The binder covered a surface of the Trifolium Agamous-like MADS-box protein AGL36-like in which two helices flanked a short strand. It was a nanobody of 121 residues, and both chains are numbered sequentially here, without an antibody numbering scheme. All structures and changes in binding were computed, not measured in the lab.

Target sequence: MAATNLDEKWRERRFKRILPKLLKDINALSAQCGVEACVITKGPRDTRPTIWASPAMTGKLLEANKEAEVDHLLREKKRLEDKSVKLKQLQELDEKLKEKKR

Starting nanobody: DVQLQESGGGSVQAGGSLTLSCTASGLDLLYNGLGWYRQAPGKERELIATINYFGSPYYKDSVQGRFIITRDNTGDNTKSTVTLQMNRLKPEDTAVYYCNTLDYRYFRQTWGQGTRVTVSS

Here is the predicted structure of the unmutated complex.
Amino acid sequence: MAATNLDEKWRERRFKRILPKLLKDINALSAQCGVEACVITKGPRDTRPTIWASPAMTGKLLEANKEAEVDHLLREKKRLEDKSVKLKQLQELDEKLKEKKR
Amino acid sequence: DVQLQESGGGSVQAGGSLTLSCTASGLDLLYNGLGWYRQAPGKERELIATINYFGSPYYKDSVQGRFIITRDNTGDNTKSTVTLQMNRLKPEDTAVYYCNTLDYRYFRQTWGQGTRVTVSS
Repeated sequence: MAATNLDEKWRERRFKRILPKLLKDINALSAQCGVEACVITKGPRDTRPTIWASPAMTGKLLEANKEAEVDHLLREKKRLEDKSVKLKQLQELDEKLKEKKR
Repeated sequence: DVQLQESGGGSVQAGGSLTLSCTASGLDLLYNGLGWYRQAPGKERELIATINYFGSPYYKDSVQGRFIITRDNTGDNTKSTVTLQMNRLKPEDTAVYYCNTLDYRYFRQTWGQGTRVTVSS
């Protein structure tokens, strides 16, 4: 178990070095090829997943954020922050926002 | 603590140009989009432009080609300065412009105080 703790520190250092390089390449893919991308990661010592989004995906998240839907999404986000399945449900709420504009 | 310092704005005649600036600190630069919203009286606040850590922008269609957003991160990675160059301004661009951050991890937004831009015909 002591070796496992040292392995986690090593993995965390590698994760922190590699992730920005990966995101830079995915950003270039989006910018050059018009690809929309969302990257979801949970690092070795993270307690919850994190999101990075390409510019077009970022714009969609921001455009979906109307005041009435912002309040609804913030309440839903708060309820889900203490749950282990938060990321999938955030994507579903994003899709509902696009539908609700109809 | 997220801190935003806004500058720029003012009055200009139609066809003119203005530059807005915003310096952001106290945030994780990699995970934050920075940009501007605007709000005219009696209207909904609308997103104008954003730019990510790598300098890739997003523009609302109504300002595409007229507005240019750029982002400069300090070498120590503690601050970002974003600049919105607004060209060929029209009276319908008259609004209060708000510097905005979005932390993608928490969907948390932080807003500047707002800067009035007036475009007269």

At the start, the binder's CDR2 loop spanned the two helices, reaching target L23, K24 and N27 on one and P55, G59 and E63 on the other. CDR3 lay against the strand at target T50 and I51 and extended to T58, L61 and L62. CDR1 touched target L23, and the framework met L62 and E63. Each substitution was made in the binder, on the best design so far.

## Design 1: S56F

Binder S56, in CDR2, hydrogen-bonded to target N27 and rested against P55. The predicted effect of S56F on binding was strongly detrimental, and the starting design was retained. No reliable pose emerged, so the new contacts were unknown. A phenylalanine side chain cannot replace serine's hydrogen bond, which may have contributed.

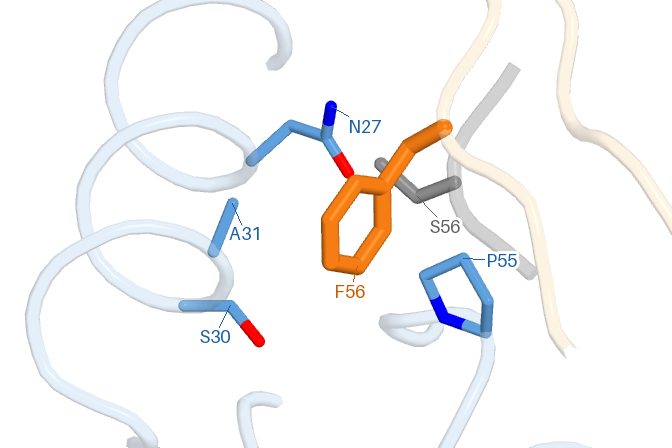
S56F beside target N27 and P55, with the old side chain in gray, the new one in orange and target residues in blue. Only one of the repeated predictions is pictured each time, with dashes for its possible hydrogen bonds; the description keeps to bonds found in a majority of the models.

## Design 2: S56D

S56D put a short, charged side chain in place of the same serine, next to target N27 and P55. It made predicted binding much weaker and was dropped. The pose was again too uncertain to interpret. Polarity alone was apparently insufficient, perhaps because a carboxylate cannot donate a hydrogen bond as a hydroxyl can.

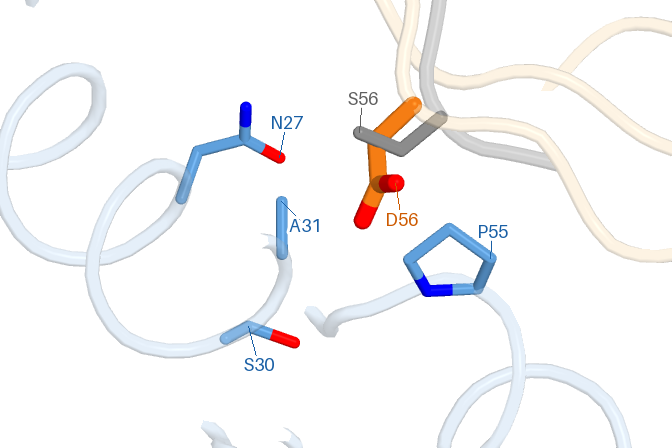
S56D with target N27, S30, A31 and P55.

## Design 3: G33N

Binder G33, in CDR1, had no consistent contact with the target. With G33N, predicted recognition of the target improved, and this became the best design so far. The asparagine only grazed target T58, while binder F54, S56 and Y104 lost packing against W52, P55 and T58, respectively. These contacts did not explain the gain, though replacing a flexible glycine may have steadied the loop.

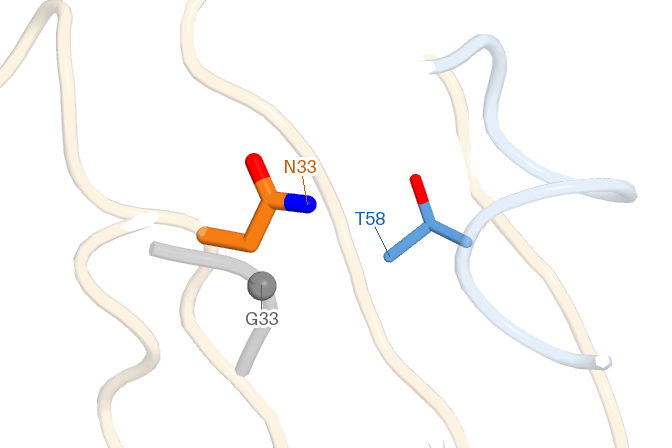
G33N with target T58.

## Design 4: Y104F

Binder Y104, in CDR3, now lay against target I51 and W52. Under Y104F, which removed its hydroxyl, the modelled interface became neither stronger nor weaker, and tyrosine stayed. The phenylalanine contacted I51 and T58. The ring probably provided most of what this position contributed at that stage.

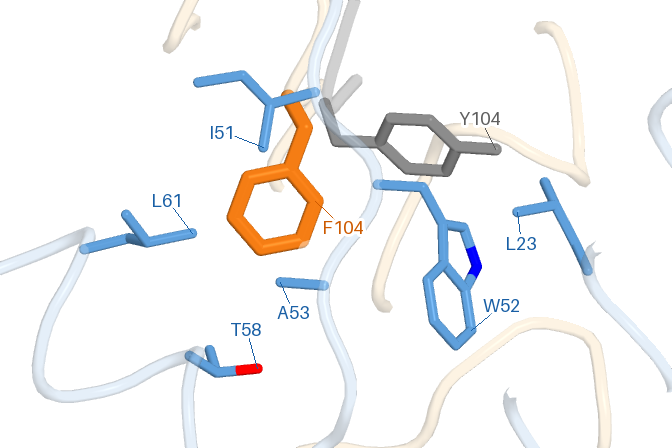
Y104F among target L23, I51, W52, A53, T58 and L61.

## Design 5: Q109S

Binder Q109, in CDR3, brushed target L62 and N65. The computed effect of Q109S on binding was neutral, and it was not adopted. The shorter serine made no lasting contact with the target, suggesting that glutamine's light touches had contributed little.

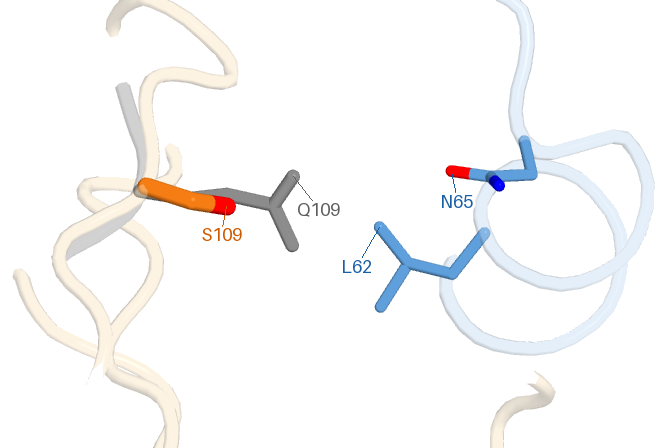
Q109S with target L62 and N65.

## Design 6: P57S

Binder P57, in CDR2, made only glancing contact with target P55. P57S made predicted binding weaker, so proline remained. The serine touched P55 just as lightly, and binder S56 regained its packing there. Since proline restricts the backbone, its value may have lain in holding the shape of CDR2.

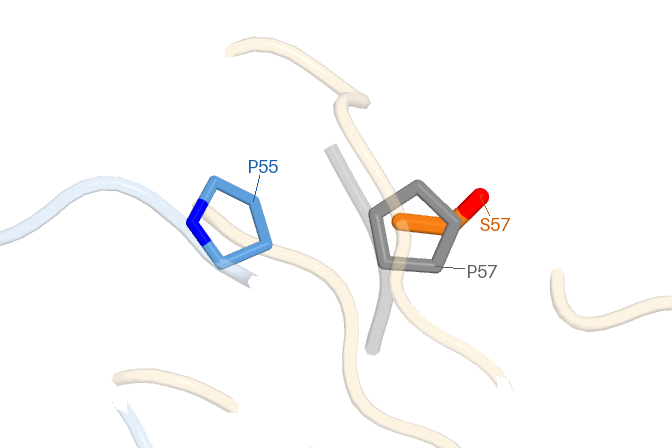
P57S with target P55.

## Design 7: S56R

S56R replaced the CDR2 serine, still hydrogen-bonded to target N27, with a long, positive side chain. Recognition was predicted to deteriorate sharply, and the substitution was discarded. The arginine lay against target N27, S30, A31 and P55 and hydrogen-bonded to S30, but the bond to N27 was gone. Broader contact apparently could not make up for serine's particular fit.

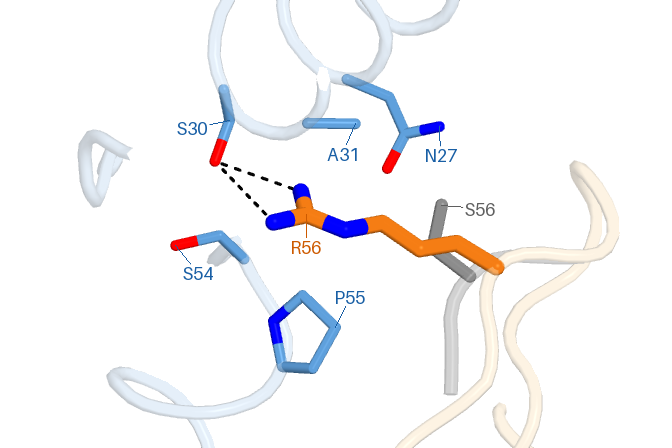
S56R with target N27, S30, A31, S54 and P55.

## Design 8: R105I

Binder R105, in CDR3, rested on T50 of the target's strand. Under R105I, the computed interface became weaker, and arginine was kept. Isoleucine still contacted T50, and binder Y31 and S56 gained packing on T50 and P55, respectively, but binder F107 lost target L61. Disturbing that nearby hydrophobic contact may have been the cost.

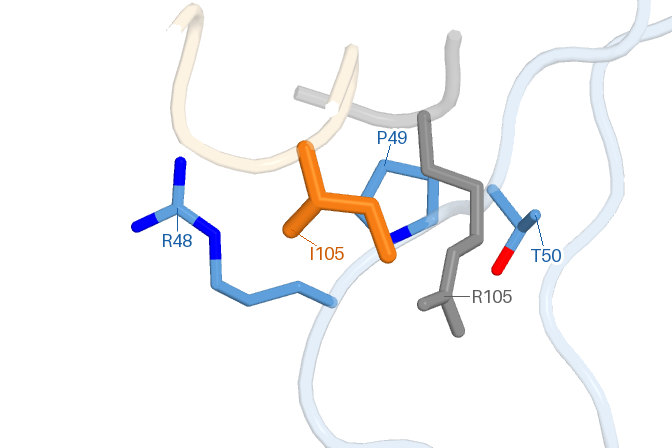
R105I with target R48, P49 and T50, the old binder overlaid on the new pose.

## Design 9: N33V

Binder N33 skimmed target T58 from CDR1. The predicted effect of N33V on binding was neutral, and asparagine stayed. Valine had no persistent target contact. The earlier gain over glycine therefore seemed to come from having a modest side chain here, with no special need for an amide.

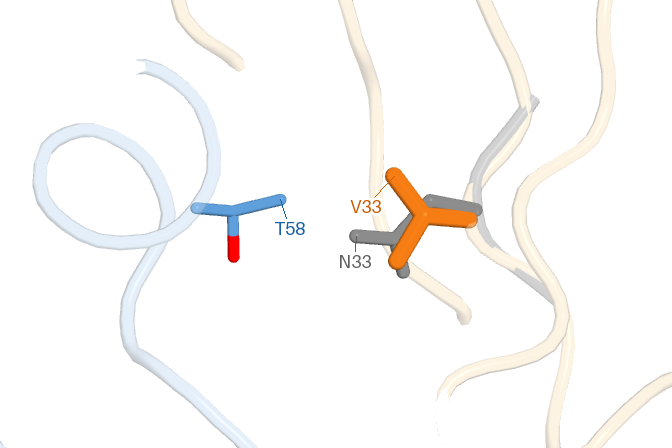
N33V with target T58.

## Design 10: Y31L

Binder Y31, in CDR1, lay against target L19. Y31L made predicted binding stronger and joined G33N in the best design so far. The leucine settled on target T50, while binder Y104 formed hydrogen bonds to T58 and the backbone of A53. The smaller, nonpolar side chain may have suited the strand and let CDR3 seat more favorably.

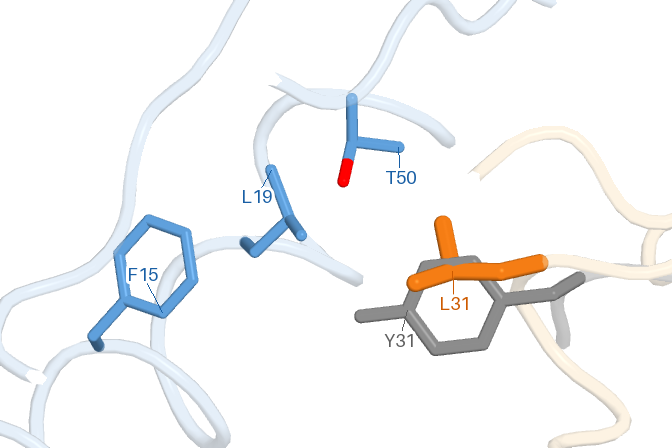
Y31L with target F15, L19 and T50.

## Design 11: S56W

S56W placed a large indole where binder S56 hydrogen-bonded to target N27. Predicted recognition deteriorated, and serine was retained. Tryptophan leaned on N27 and A31 without the hydrogen bond, while binder Y104 gained a backbone-to-backbone bond with target I51. The loss was milder than with the other replacements, although the parent design differed. A specific need for serine's small hydroxyl fitted these results better than bulk alone did.

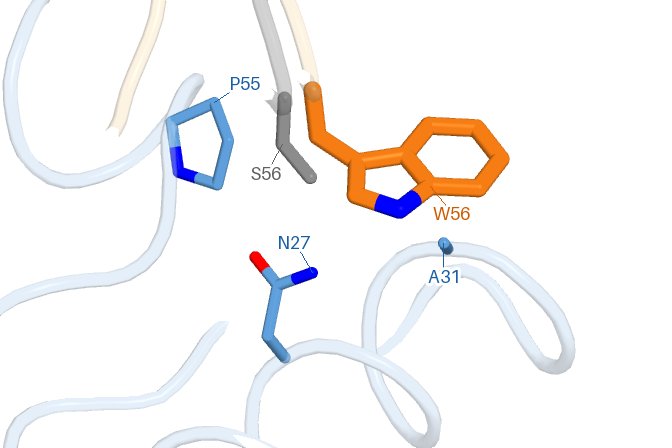
S56W with target N27, A31 and P55.

## Design 12: L102F

Binder L102, in CDR3, sat against L62 on the target's helix. Under L102F, the modelled interface became stronger, and the substitution was carried forward with G33N and Y31L. Phenylalanine kept the same partner, and its broad ring probably covered that hydrophobic side chain better. The gain came despite the loss of a salt bridge from binder E44 to target K66 and of binder Y58's packing on P55.

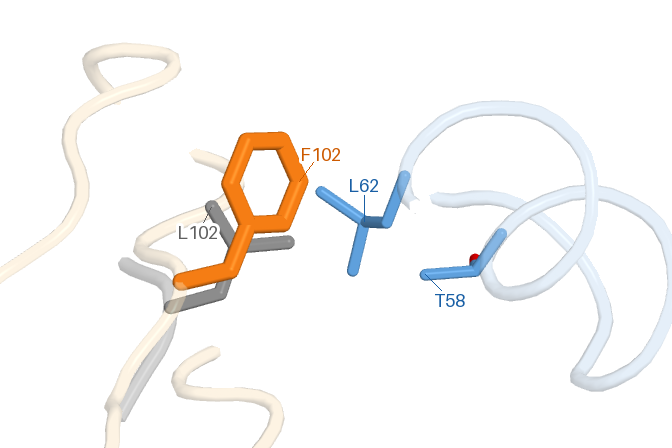
L102F with target T58 and L62.

## Design 13: Q109E

Binder Q109 was in faint contact with target L62. The predicted effect of Q109E on binding was detrimental, so it was set aside. Glutamate only grazed target K66, forming no salt bridge, and binder Y58 returned to P55. Because serine had been tolerated here, the likely problem was a negative charge without a firm partner.

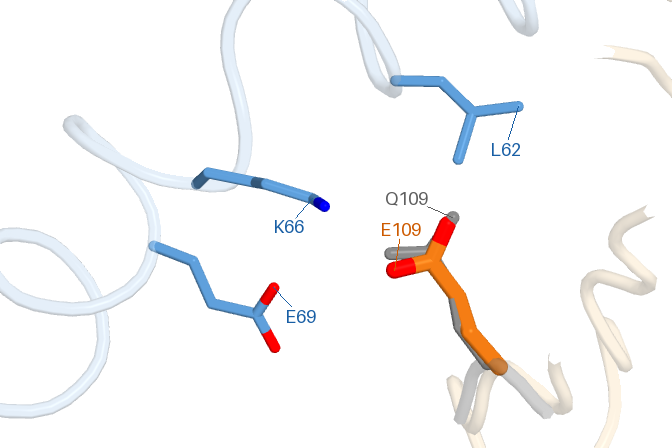
Q109E with target L62, K66 and E69.

## Design 14: R105V

R105V put a small, branched side chain in place of the CDR3 arginine on target T50. It made predicted binding no different and was not kept. Valine contacted target R48 and T50, and its backbone hydrogen-bonded to K77. Binder Y106 also gained R48, and F107 reached L73 with no loss of L61. Positive charge thus seemed dispensable, and the state of F107 may have separated this result from isoleucine's.

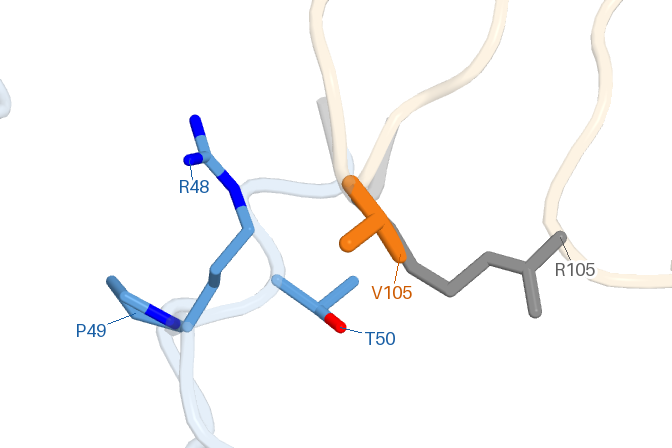
R105V with target R48, P49 and T50.

## Design 15: Y58I

Binder Y58, in CDR2, lay along target A56, G59, K60 and E63 and hydrogen-bonded to E63. With Y58I, recognition was predicted to deteriorate, and tyrosine remained. Isoleucine reached only P55, although binder L31 and F54 picked up target W52. Tyrosine probably suited this helix because its flat ring could lie over the glycine while its hydroxyl reached the glutamate.

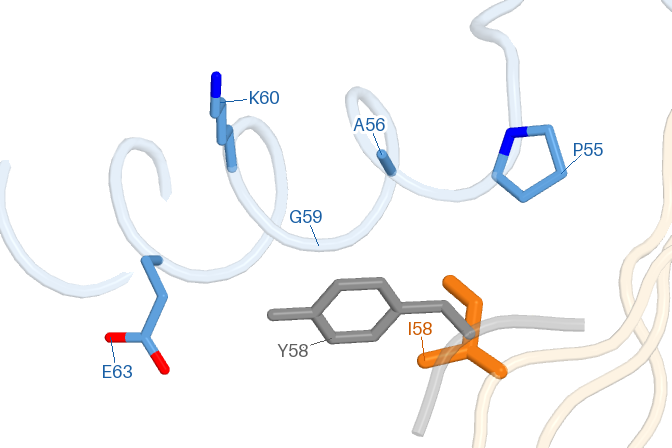
Y58I with target P55, A56, G59, K60 and E63.

## Design 16: Y104L

By now binder Y104 contacted target I51, W52 and T58 and hydrogen-bonded to T58 and the A53 backbone. Under Y104L, the computed interface became weaker, and the substitution was rejected. Leucine kept I51 and W52 but lost T58 and both hydrogen bonds. Phenylalanine had been tolerated when those bonds were absent, so the ring likely mattered, and the hydroxyl may have helped in this later design.

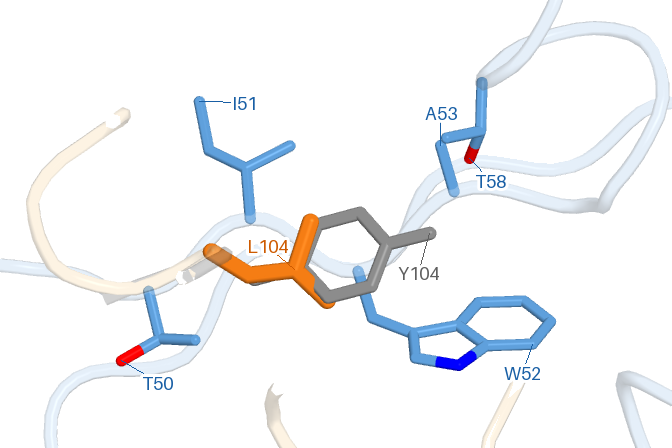
Y104L with target T50, I51, W52, A53 and T58.

## Design 17: N33H

Binder N33 lightly touched target T58 and L62. The predicted effect of N33H on binding was strongly detrimental, and asparagine was retained. Histidine pressed against T58, and binder Y104 lost both W52 and its bond to the A53 backbone while gaining L61. Binder L31 and Y106 gained W52 and R48, respectively. Where asparagine and valine had fitted, the larger ring probably displaced Y104.

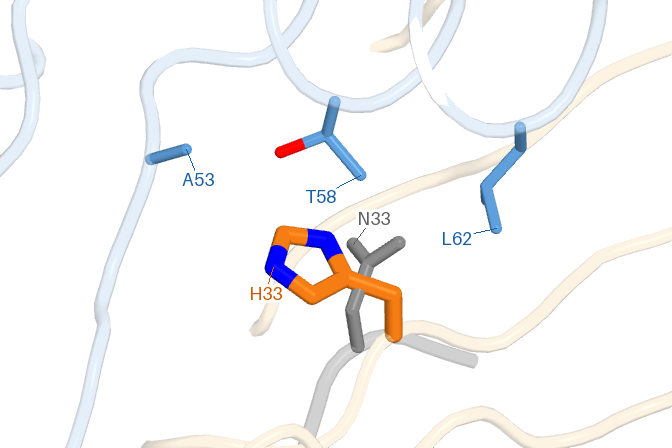
N33H with target A53, T58 and L62.

## Design 18: Y106R

Binder Y106, in CDR3, had no stable target contact at this point. Y106R made predicted binding no different, and tyrosine stayed. The arginine just brushed target R48. This position probably lay far enough toward the rim to tolerate even a like charge.

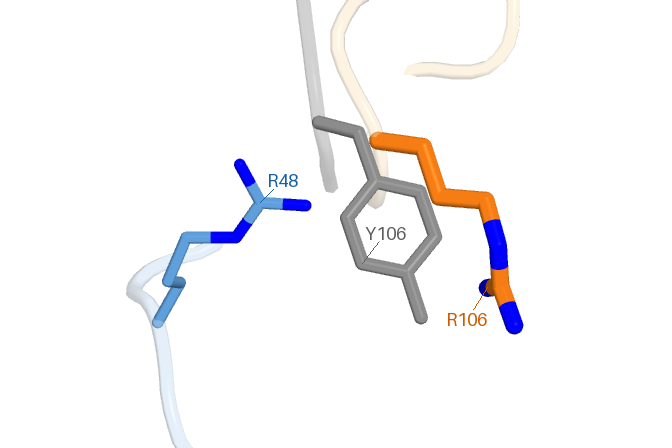
Y106R with target R48.

## The final design

The best design overall was design 12, carrying G33N+Y31L+L102F. Its predicted binding was far stronger than that of the starting nanobody, and its interface was modelled with confidence.

Final nanobody: DVQLQESGGGSVQAGGSLTLSCTASGLDLLLNNLGWYRQAPGKERELIATINYFGSPYYKDSVQGRFIITRDNTGDNTKSTVTLQMNRLKPEDTAVYYCNTFDYRYFRQTWGQGTRVTVSS

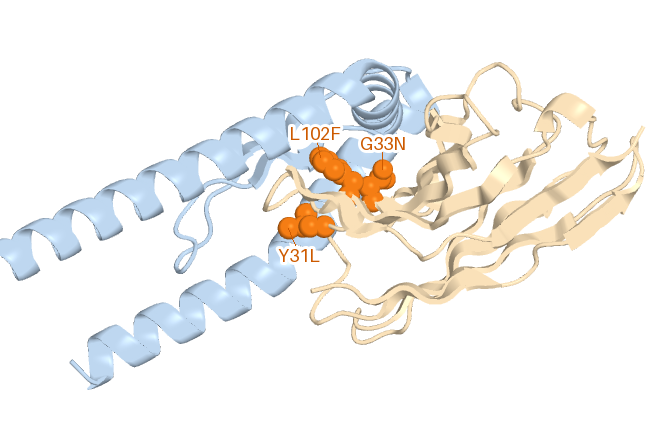
The final complex, with the target in pale blue, the binder in pale orange and side chains that differ from the start as orange spheres.

## What this target wanted

The predictions favored aromatic side chains along the target's strand and the helix following it: binder F102 on L62, Y104 against I51, W52 and T58, and Y58 lying over G59 with its hydroxyl on E63. On the other helix, they favored the small serine at binder position 56, hydrogen-bonded to target N27, with proline beside it at 57. Binder N52 also bonded to N27, F54 covered L23, K24 and N27, and F107 covered I51 and L61, though these positions were never varied.

In CDR1, the predictions favored leucine at 31, against target T50, and a modest side chain such as asparagine or valine at 33. Binder position 106 accepted arginine, 105 accepted valine and 109 accepted serine, all without predicted gain.

The changes they disfavored were large or charged replacements for binder S56, histidine at 33, serine at 57, aliphatic side chains in place of Y58 or Y104, isoleucine at 105 and glutamate at 109. Extra contacts did not ensure better predicted binding, particularly when they came at the expense of the hydrogen bond to target N27 or the seating of binder Y104.